A glycine, with no side chain to cover its backbone, lies amid the charged and hydrophobic residues of a helix in the target, a cytoplasmic protein from Paraburkholderia lacunae. The binder is a nanobody, numbered sequentially along its chain. Every structure and binding outcome here is computed rather than measured.

Target sequence: MIEDRDLALEVSNRMLKINASIDDSIIFVQQHCSVEEIERFKMAMGEVMYKVFEEALIPIYKKHPDLVPKGQRVSGIND

Starting nanobody: QVKLEESGGGSVQAGGSLRLSCAASGHINNDYYMGWFRQVPGKEREGVARINSSGTVTWYADSVRDRFTISQDNAKNTVYLQMNSLKLEDTAIYYCTLLEIFSPSGGFFQRVWGQGTQVTVSS

Predicted complex (target, then binder):
């Protein structure tokens, strides 16, 4: 993915922030919406967050395995 | 650790029907959903249908809407894909999948794939 480790770290951190913001939106929906709306939104956003992980984070971690956050496991990389 | 076992693939003439099954075994500690993807050799895997763990919400790709139905049997942790009015373009390897949905800060995503089952539609 990205050759320079310091740039790869910065990009991976930005991608993690995006997924954290999506998760915050799920929490908001859980607190304010109907059960059906919650379940539909969670399922849709689960695919979105996984796509960010799969397309951006996994390729960075394959190139730079040491960038996987401490205490986290990524199948096929640091497990 | 969750495992997925698929069954029900095979060959059928266009206009026919098939029913795929996928049984999940193991412990799941978080919210999850199950679904089906398919892959034609040389192309990217594409989503076909999804269902949440309680069976109350479904999603379908536009190409299969109104022809395919996803359902579940909560007692067996099994999802089914009823495929009706099959077309030549439905020929693919069909993969069952499970995605656990949890906070990014609590860990990374866990997606599990079945072994894949071939569906072949002929004229």
């Amino acid at each position: 993915m990205i050759e320079d480790r310091d740039l790869a770290l910065e990009v991976s951190n930005r991608m993690l922030k995006i997924n954290a913001s999506i998760d915050d939106s799920i929490i908001f929906v859980q607190q304010h919406c109907s059960v059906e709306e919650i379940e539909r939104f969670k399922m849709a956003m689960g695919e979105v967050m996984y796509k960010v992980f799969e397309e951006a984070l996994i390729p960075i971690y394959k190139k730079h395995p040491d960038l996987v956050p401490k205490g986290q496991r990524v199948s096929g990389i640091n497990d | 650790q969750v495992k997925l076992e698929e069954s029900g693939g095979g060959s059928v003439q266009a206009g026919g029907s098939l029913r795929l099954s996928c049984a999940a075994s193991g412990h799941i500690n978080n919210d999850y959903y199950m679904g089906w993807f398919r892959q034609v050799p040389g192309k990217e895997r594409e989503g076909v249908a999804r269902i949440n763990s309680s069976g109350t919400v479904t999603w379908y790709a536009d190409s299969v809407r109104d022809r395919f139905t996803i359902s579940q049997d909560n007692a067996k942790n099994t999802v089914y894909l009823q495929m009706n009015s099959l077309k030549l373009e439905d020929t693919a390897i069909y993969y069952c999948t499970l995605l656990e949905i949890f906070s990014p800060s609590g860990g990374f995503f866990q997606r599990v794939w079945g072994q894949g089952t071939q569906v072949t539609v002929s004229s």

At the start, binder L99 covers that glycine, target G46, along with target Y50. Binder R50 and R111 form salt bridges with target E47, which also hydrogen-bonds to binder Y33, while binder D31 pairs with target K42. Each mutant alters the incumbent, the best binder so far, and is compared with it.

Are N to H at position 52 and P to R at 104 enhancing, neutral or detrimental for affinity? Detrimental, by prediction. In CDR2, H52 settles against target M43, but in CDR3, R104 only grazes target D23, where proline packed. The binder shifts, and its Y33 and R50 lose their packing against M43, which may outweigh the gains.

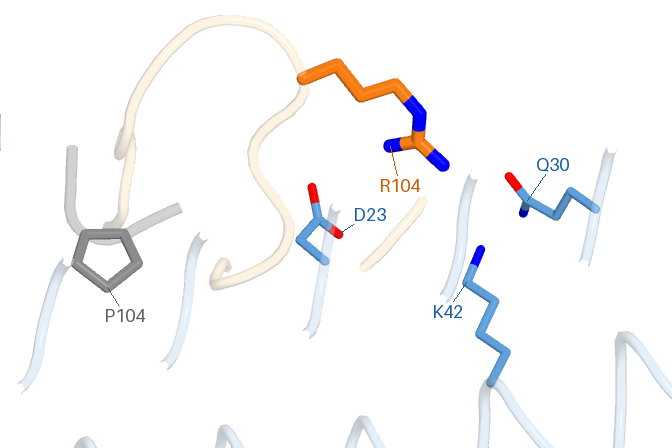
P to R at 104 near target D23, Q30 and K42, with the old side chain overlaid in gray, the new in orange and the target in blue. Only one of the repeated predictions is pictured each time, with dashes for its possible hydrogen bonds; the text counts only contacts that most of the models share.

Assume I to Y at position 101, S to G at 103, P to R at 104 and G to N at 107 are introduced. Is binding predicted to drop? No, it is predicted to rise, and this mutant becomes the incumbent. Isoleucine only brushed target K42, whereas Y101 hydrogen-bonds to its backbone and lies over target G46, where a ring has room to approach the helix. The other three CDR3 changes make little contact, so tyrosine is the likeliest contributor, though it is not tested alone.

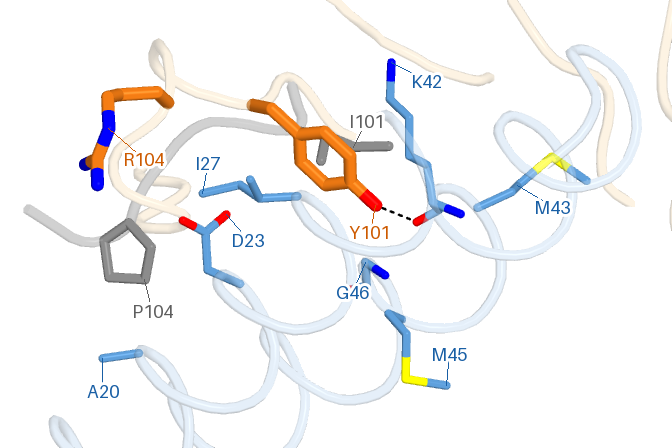
I to Y at 101 and P to R at 104, near target D23, I27, K42 and G46.

Would D to N at position 31 and R to P at 104 hurt binding? Yes, they are predicted to hurt. Asparagine keeps the shape of the CDR1 aspartate but lacks its charge, and the salt bridge to target K42 goes. Position 104 makes only glancing contact either way, which points to the lost charge pair.

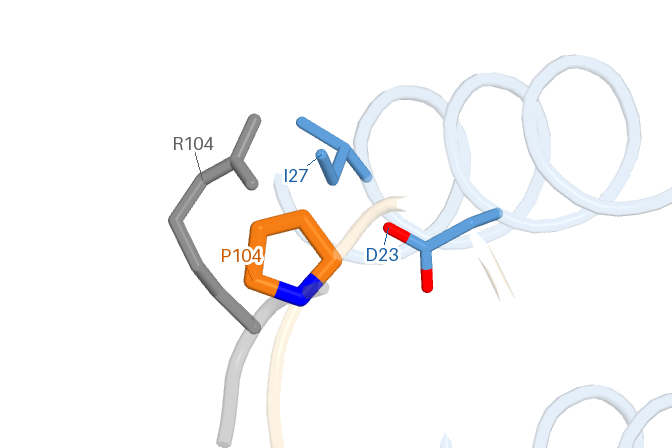
R to P at 104, near target D23 and I27.

Do T to A at position 58 and F to Y at 108 favour binding or disfavour it? Neither, the prediction suggests, so the incumbent stays. Position 58 loses a backbone hydrogen bond to target R40, while Y108 rests against target Q72, where phenylalanine had no steady contact. The two effects may cancel, or both may be small.

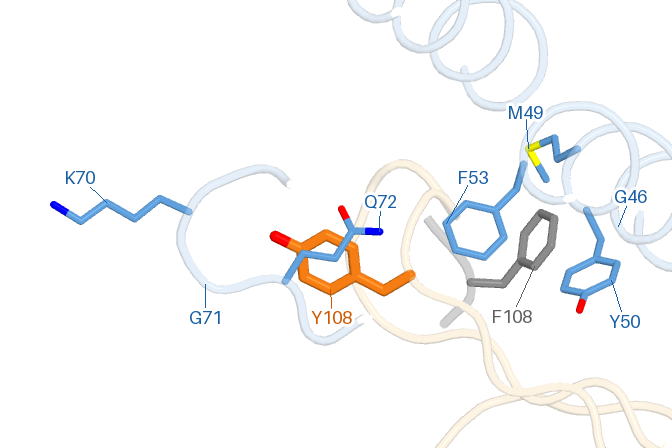
F to Y at 108, near target Y50, F53 and Q72.

With Y to R at position 33 and Y to N at 101, does the binder hold on as well as before? No, it is predicted to hold less well. R33 keeps the contact with target M43 but not those with E47, and the pose shifts. The short N101 engages neither target K42 nor G46, plausibly leaving that stretch of helix uncovered.

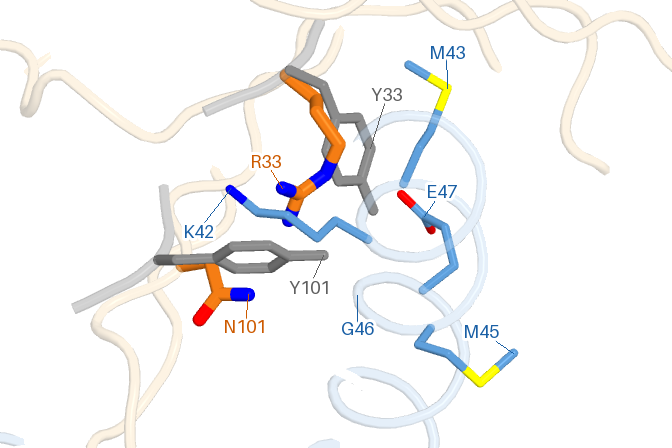
Y to R at 33 and Y to N at 101, near target K42, M43, G46 and E47.

Are S to D at position 54, R to K at 104, F to G at 108 and R to Y at 111 likely to make the binder stickier? No, it is predicted to be less sticky. D54 and G108 contribute little contact, while K104 engages target D23, D24 and I27. Y111 stays against target Y50 and adds hydrogen bonds to the helix backbone, but cannot replace arginine's salt bridge to target E47. The pose shifts, suggesting that this bridge helps position the binder.

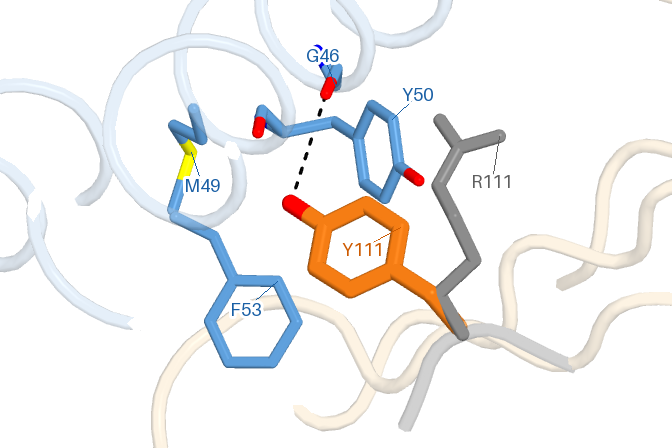
R to Y at 111, near target G46, M49, Y50 and F53.

How should D to T at position 31, Y to D at 101, S to Y at 105 and F to W at 108 be classified? As detrimental to predicted affinity. W108 gains hydrogen bonds to target Q72 and R73, and Y105 skims Q72. However, positions 31 and 101 let go of the helix, and binder R50 loses its bridge to target E47. Gains on the target's loop apparently cannot repay those losses.

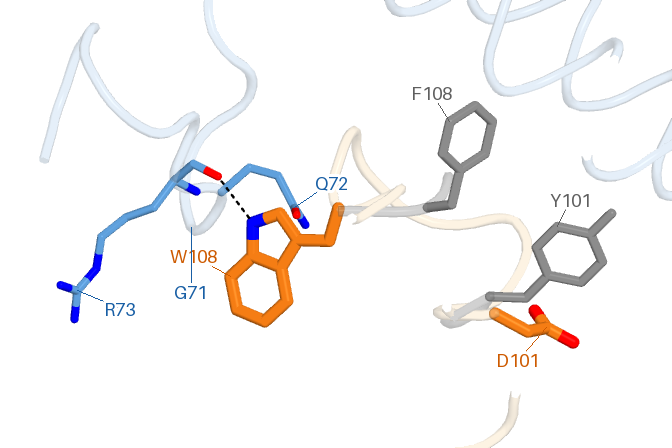
F to W at 108 and Y to D at 101, with target G71, Q72 and R73.

Suppose the binder takes V to N at position 57, Y to F at 101, G to L at 106 and R to F at 111. Is binding predicted to drop? Yes, steeply. No reliable pose emerges, so only the old contacts offer clues. V57 lay against target E36, E39 and R40, while G106 had no steady partner. The phenylalanines lack the hydroxyl and the charge that suited target K42's backbone and E47, respectively.

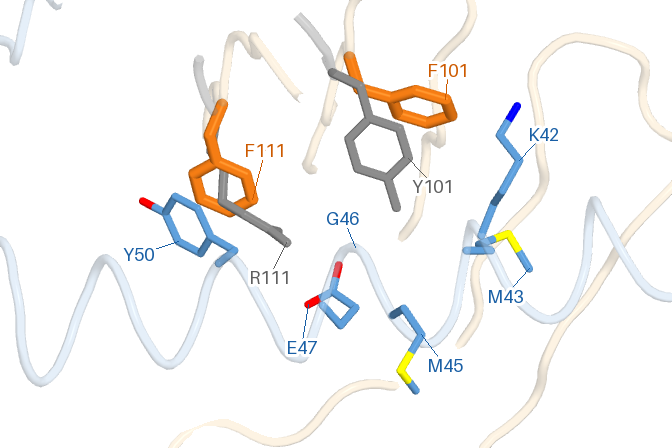
R to F at 111 and Y to F at 101, with target K42, G46, E47 and Y50.

Would Y to W at position 101 and R to G at 111 hurt how the binder sticks? Yes, they are predicted to hurt badly, and its placement becomes uncertain. Glycine offers nothing to replace arginine's contacts with target E47 and Y50. Tryptophan remains aromatic but may fit poorly where tyrosine met target K42 and G46.

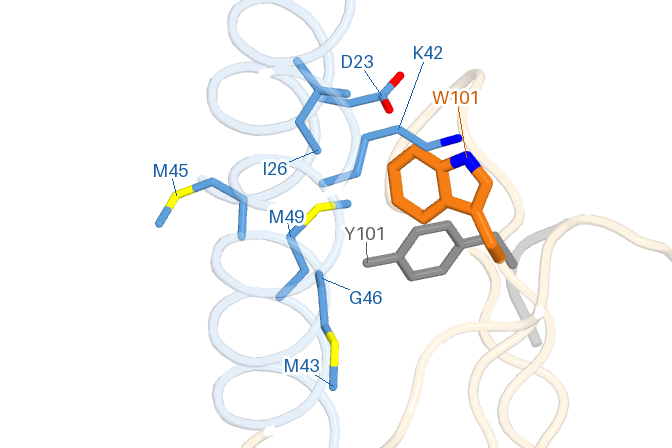
Y to W at 101, with target K42, M45, G46 and M49.

Do D to S at position 31, Y to P at 101, R to H at 104 and S to E at 105 favour binding or disfavour it? They strongly disfavour it in the prediction, which yields no dependable pose. Positions 104 and 105 had little contact to lose, so a likelier cause is removing both D31 and Y101, the partners of target K42.

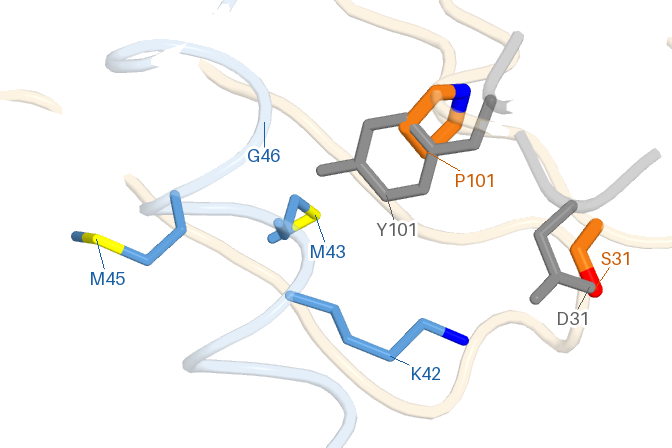
Y to P at 101 and D to S at 31, with target K42, M43 and G46.

After D to F at position 31, Y to F at both 33 and 101, and G to P at 106, does the binder hold on as well? No, its predicted hold is far weaker, with no clear placement. The three phenylalanines lack the polar groups that bonded to target K42 and E47. Proline may also constrain CDR3 at a position that had no steady contact.

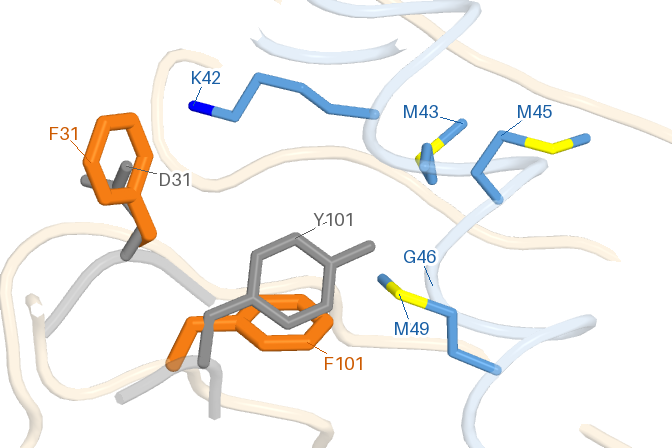
Y to F at 101 and D to F at 31, with target K42, G46 and M49.

Are D to M at position 31, I to K at 51, F to A at 109 and R to S at 111 likely to make the binder stickier? No, it is predicted to be much less sticky, and its pose is unresolved. I51 and F109 touched the target only lightly, though lysine could disturb the nanobody's own packing. Removing the bridges to target K42 and E47 together is a plausible cause.

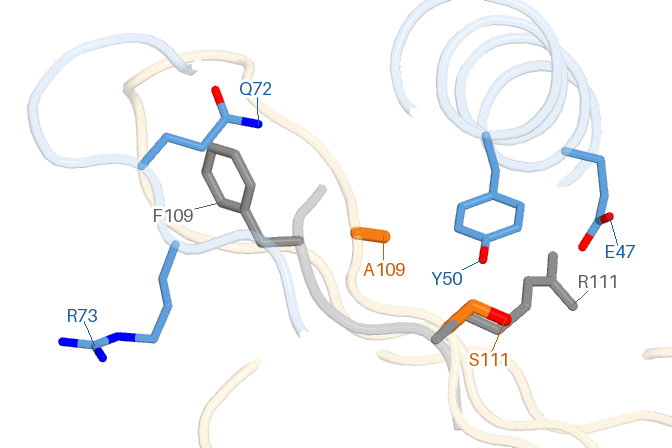
R to S at 111 and F to A at 109, with target E47, Y50 and Q72.

Is the effect of Y to S at position 101 and R to G at 111 enhancing, neutral or detrimental? Severely detrimental to predicted affinity, with no trustworthy pose. The two large side chains spanned target K42, G46, E47 and Y50, and such small replacements probably cannot cover that surface.

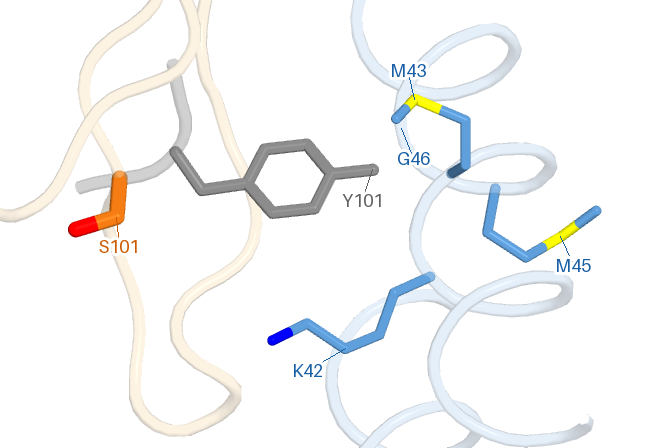
Y to S at 101, with target K42, M43, M45 and G46.

Assume Y to S at position 33 and F to L at 109 are introduced. Is binding predicted to drop? No, it is predicted to rise, making this mutant the incumbent. F109 only skimmed target Q72, whereas L109 nestles against target M49 and Y50, a hydrophobic patch suited to leucine. S33 keeps contact with target M43 but gives up the hydrogen bonds to E47, against which binder L99 now packs. Those bonds appear dispensable here, although either change could supply the gain.

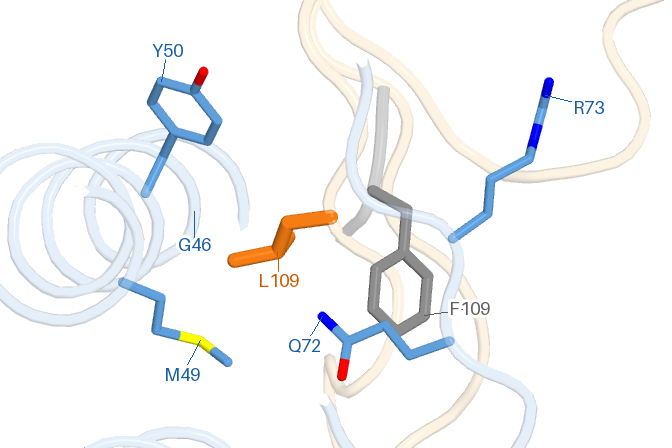
F to L at 109, near target M49, Y50 and Q72.

Would T to H at position 56, L to F at 99, S to T at 105 and F to M at 108 hurt binding? Yes, the predicted harm is large. Position 56 still just brushes target E39, but F99 loses leucine's contact with target E47, and binder L109 leaves target Y50, perhaps crowded by the ring. In this incumbent, S105's backbone bonds to target D23 and F108 rests on target G71 and Q72, and those contacts vanish too.

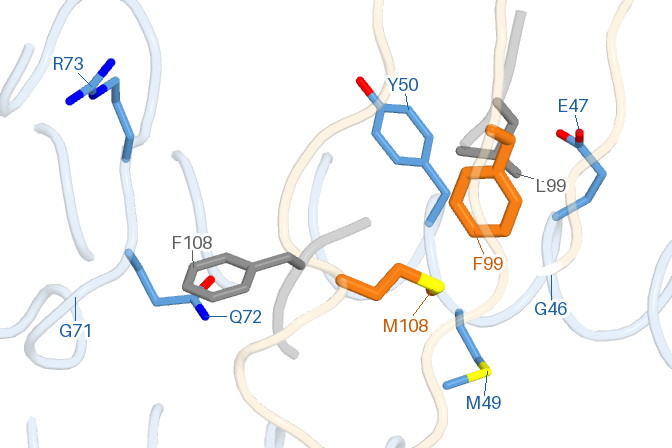
L to F at 99 and F to M at 108, near target G46, E47, Y50 and Q72.

Do D to L at position 31, L to I at 99, N to F at 107 and F to V at 108 favour binding or disfavour it? They heavily disfavour predicted binding. L31 cannot pair with target K42, and I99 only grazes target G46, E47 and Y50, perhaps because it branches closer to the backbone than leucine. Positions 107 and 108 both release target Q72, losing a backbone hydrogen bond and ring packing.

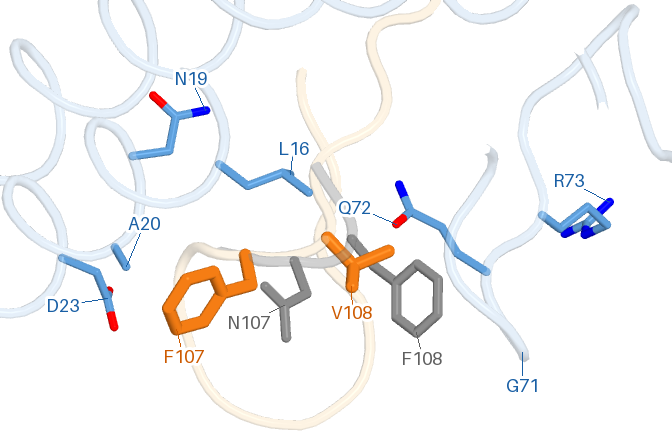
N to F at 107 and F to V at 108, near target N19, D23, G71 and Q72.

Does the mutant with L to R at position 99 and S to E at 105 hold on as well as before? No, it is predicted to hold far less well. R99 keeps leucine's packing partners and adds a salt bridge to target E47 and a bond to M43's backbone. Meanwhile, positions 105 and 107 lose their backbone bonds to target D23 and Q72. The contacts alone hardly explain so large a drop, though burying another charge near binder R50 and R111 may be costly.

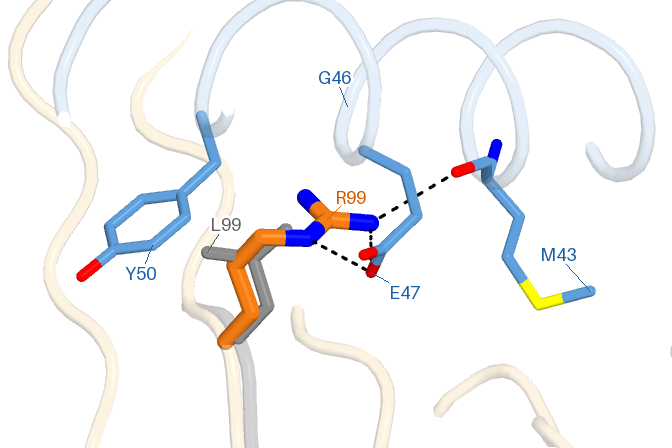
L to R at 99, near target M43, G46, E47 and Y50.

Are L to P at position 99, R to V at 104, G to D at 106 and L to S at 109 likely to make the binder stickier? No, it is expected to be far less sticky, and it cannot be placed reliably. Both leucines that met target Y50 are gone, as is the arginine that lay against target I27. D106 may also bring a negative charge close to target D23, which glycine brushed.

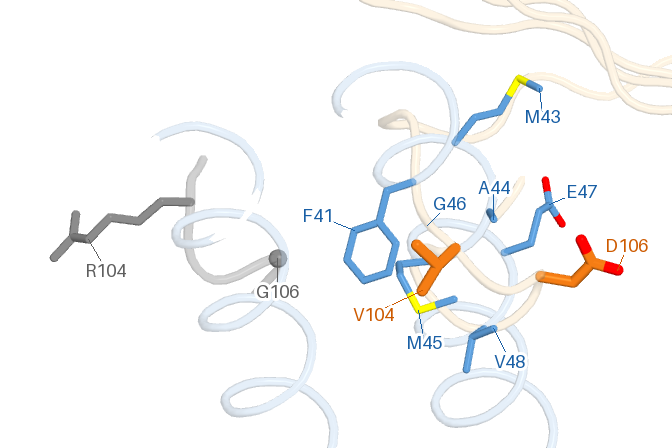
R to V at 104 and G to D at 106, with target M43, G46 and E47.

The best design overall carries Y to S at position 33, I to Y at 101, S to G at 103, P to R at 104, G to N at 107 and F to L at 109. It is predicted to bind far better than the start, with moderate confidence in its modelled interface.

Final nanobody: QVKLEESGGGSVQAGGSLRLSCAASGHINNDYSMGWFRQVPGKEREGVARINSSGTVTWYADSVRDRFTISQDNAKNTVYLQMNSLKLEDTAIYYCTLLEYFGRSGNFLQRVWGQGTQVTVSS

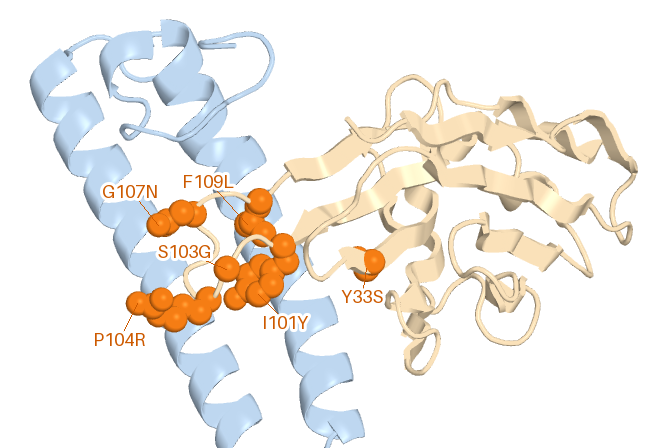
The whole final complex, with the target pale blue, the binder pale orange and side chains that differ from the start as orange spheres.

The predictions favour a binder that covers the helix around target G46 and matches the charges on either side. That means an acid at binder position 31 for target K42, and arginines at 50 and 111 for target E47. Tyrosine at 101 supplies a ring over the glycine and a bond to the helix backbone, while leucines at 99 and 109 fit around target Y50. A small serine suffices at 33, at least alongside L109. At the edges, binder V57 and T58 meet target R40, and CDR3 positions 104, 105, 107 and 108 reach target I27, D23, Q72 and G71.

The predictions argue against removing the charges at 31 or 111, replacing Y101 or L99 even with close relatives, or trading helix contacts for peripheral ones. Because every mutant combines changes, each of these preferences remains an inference.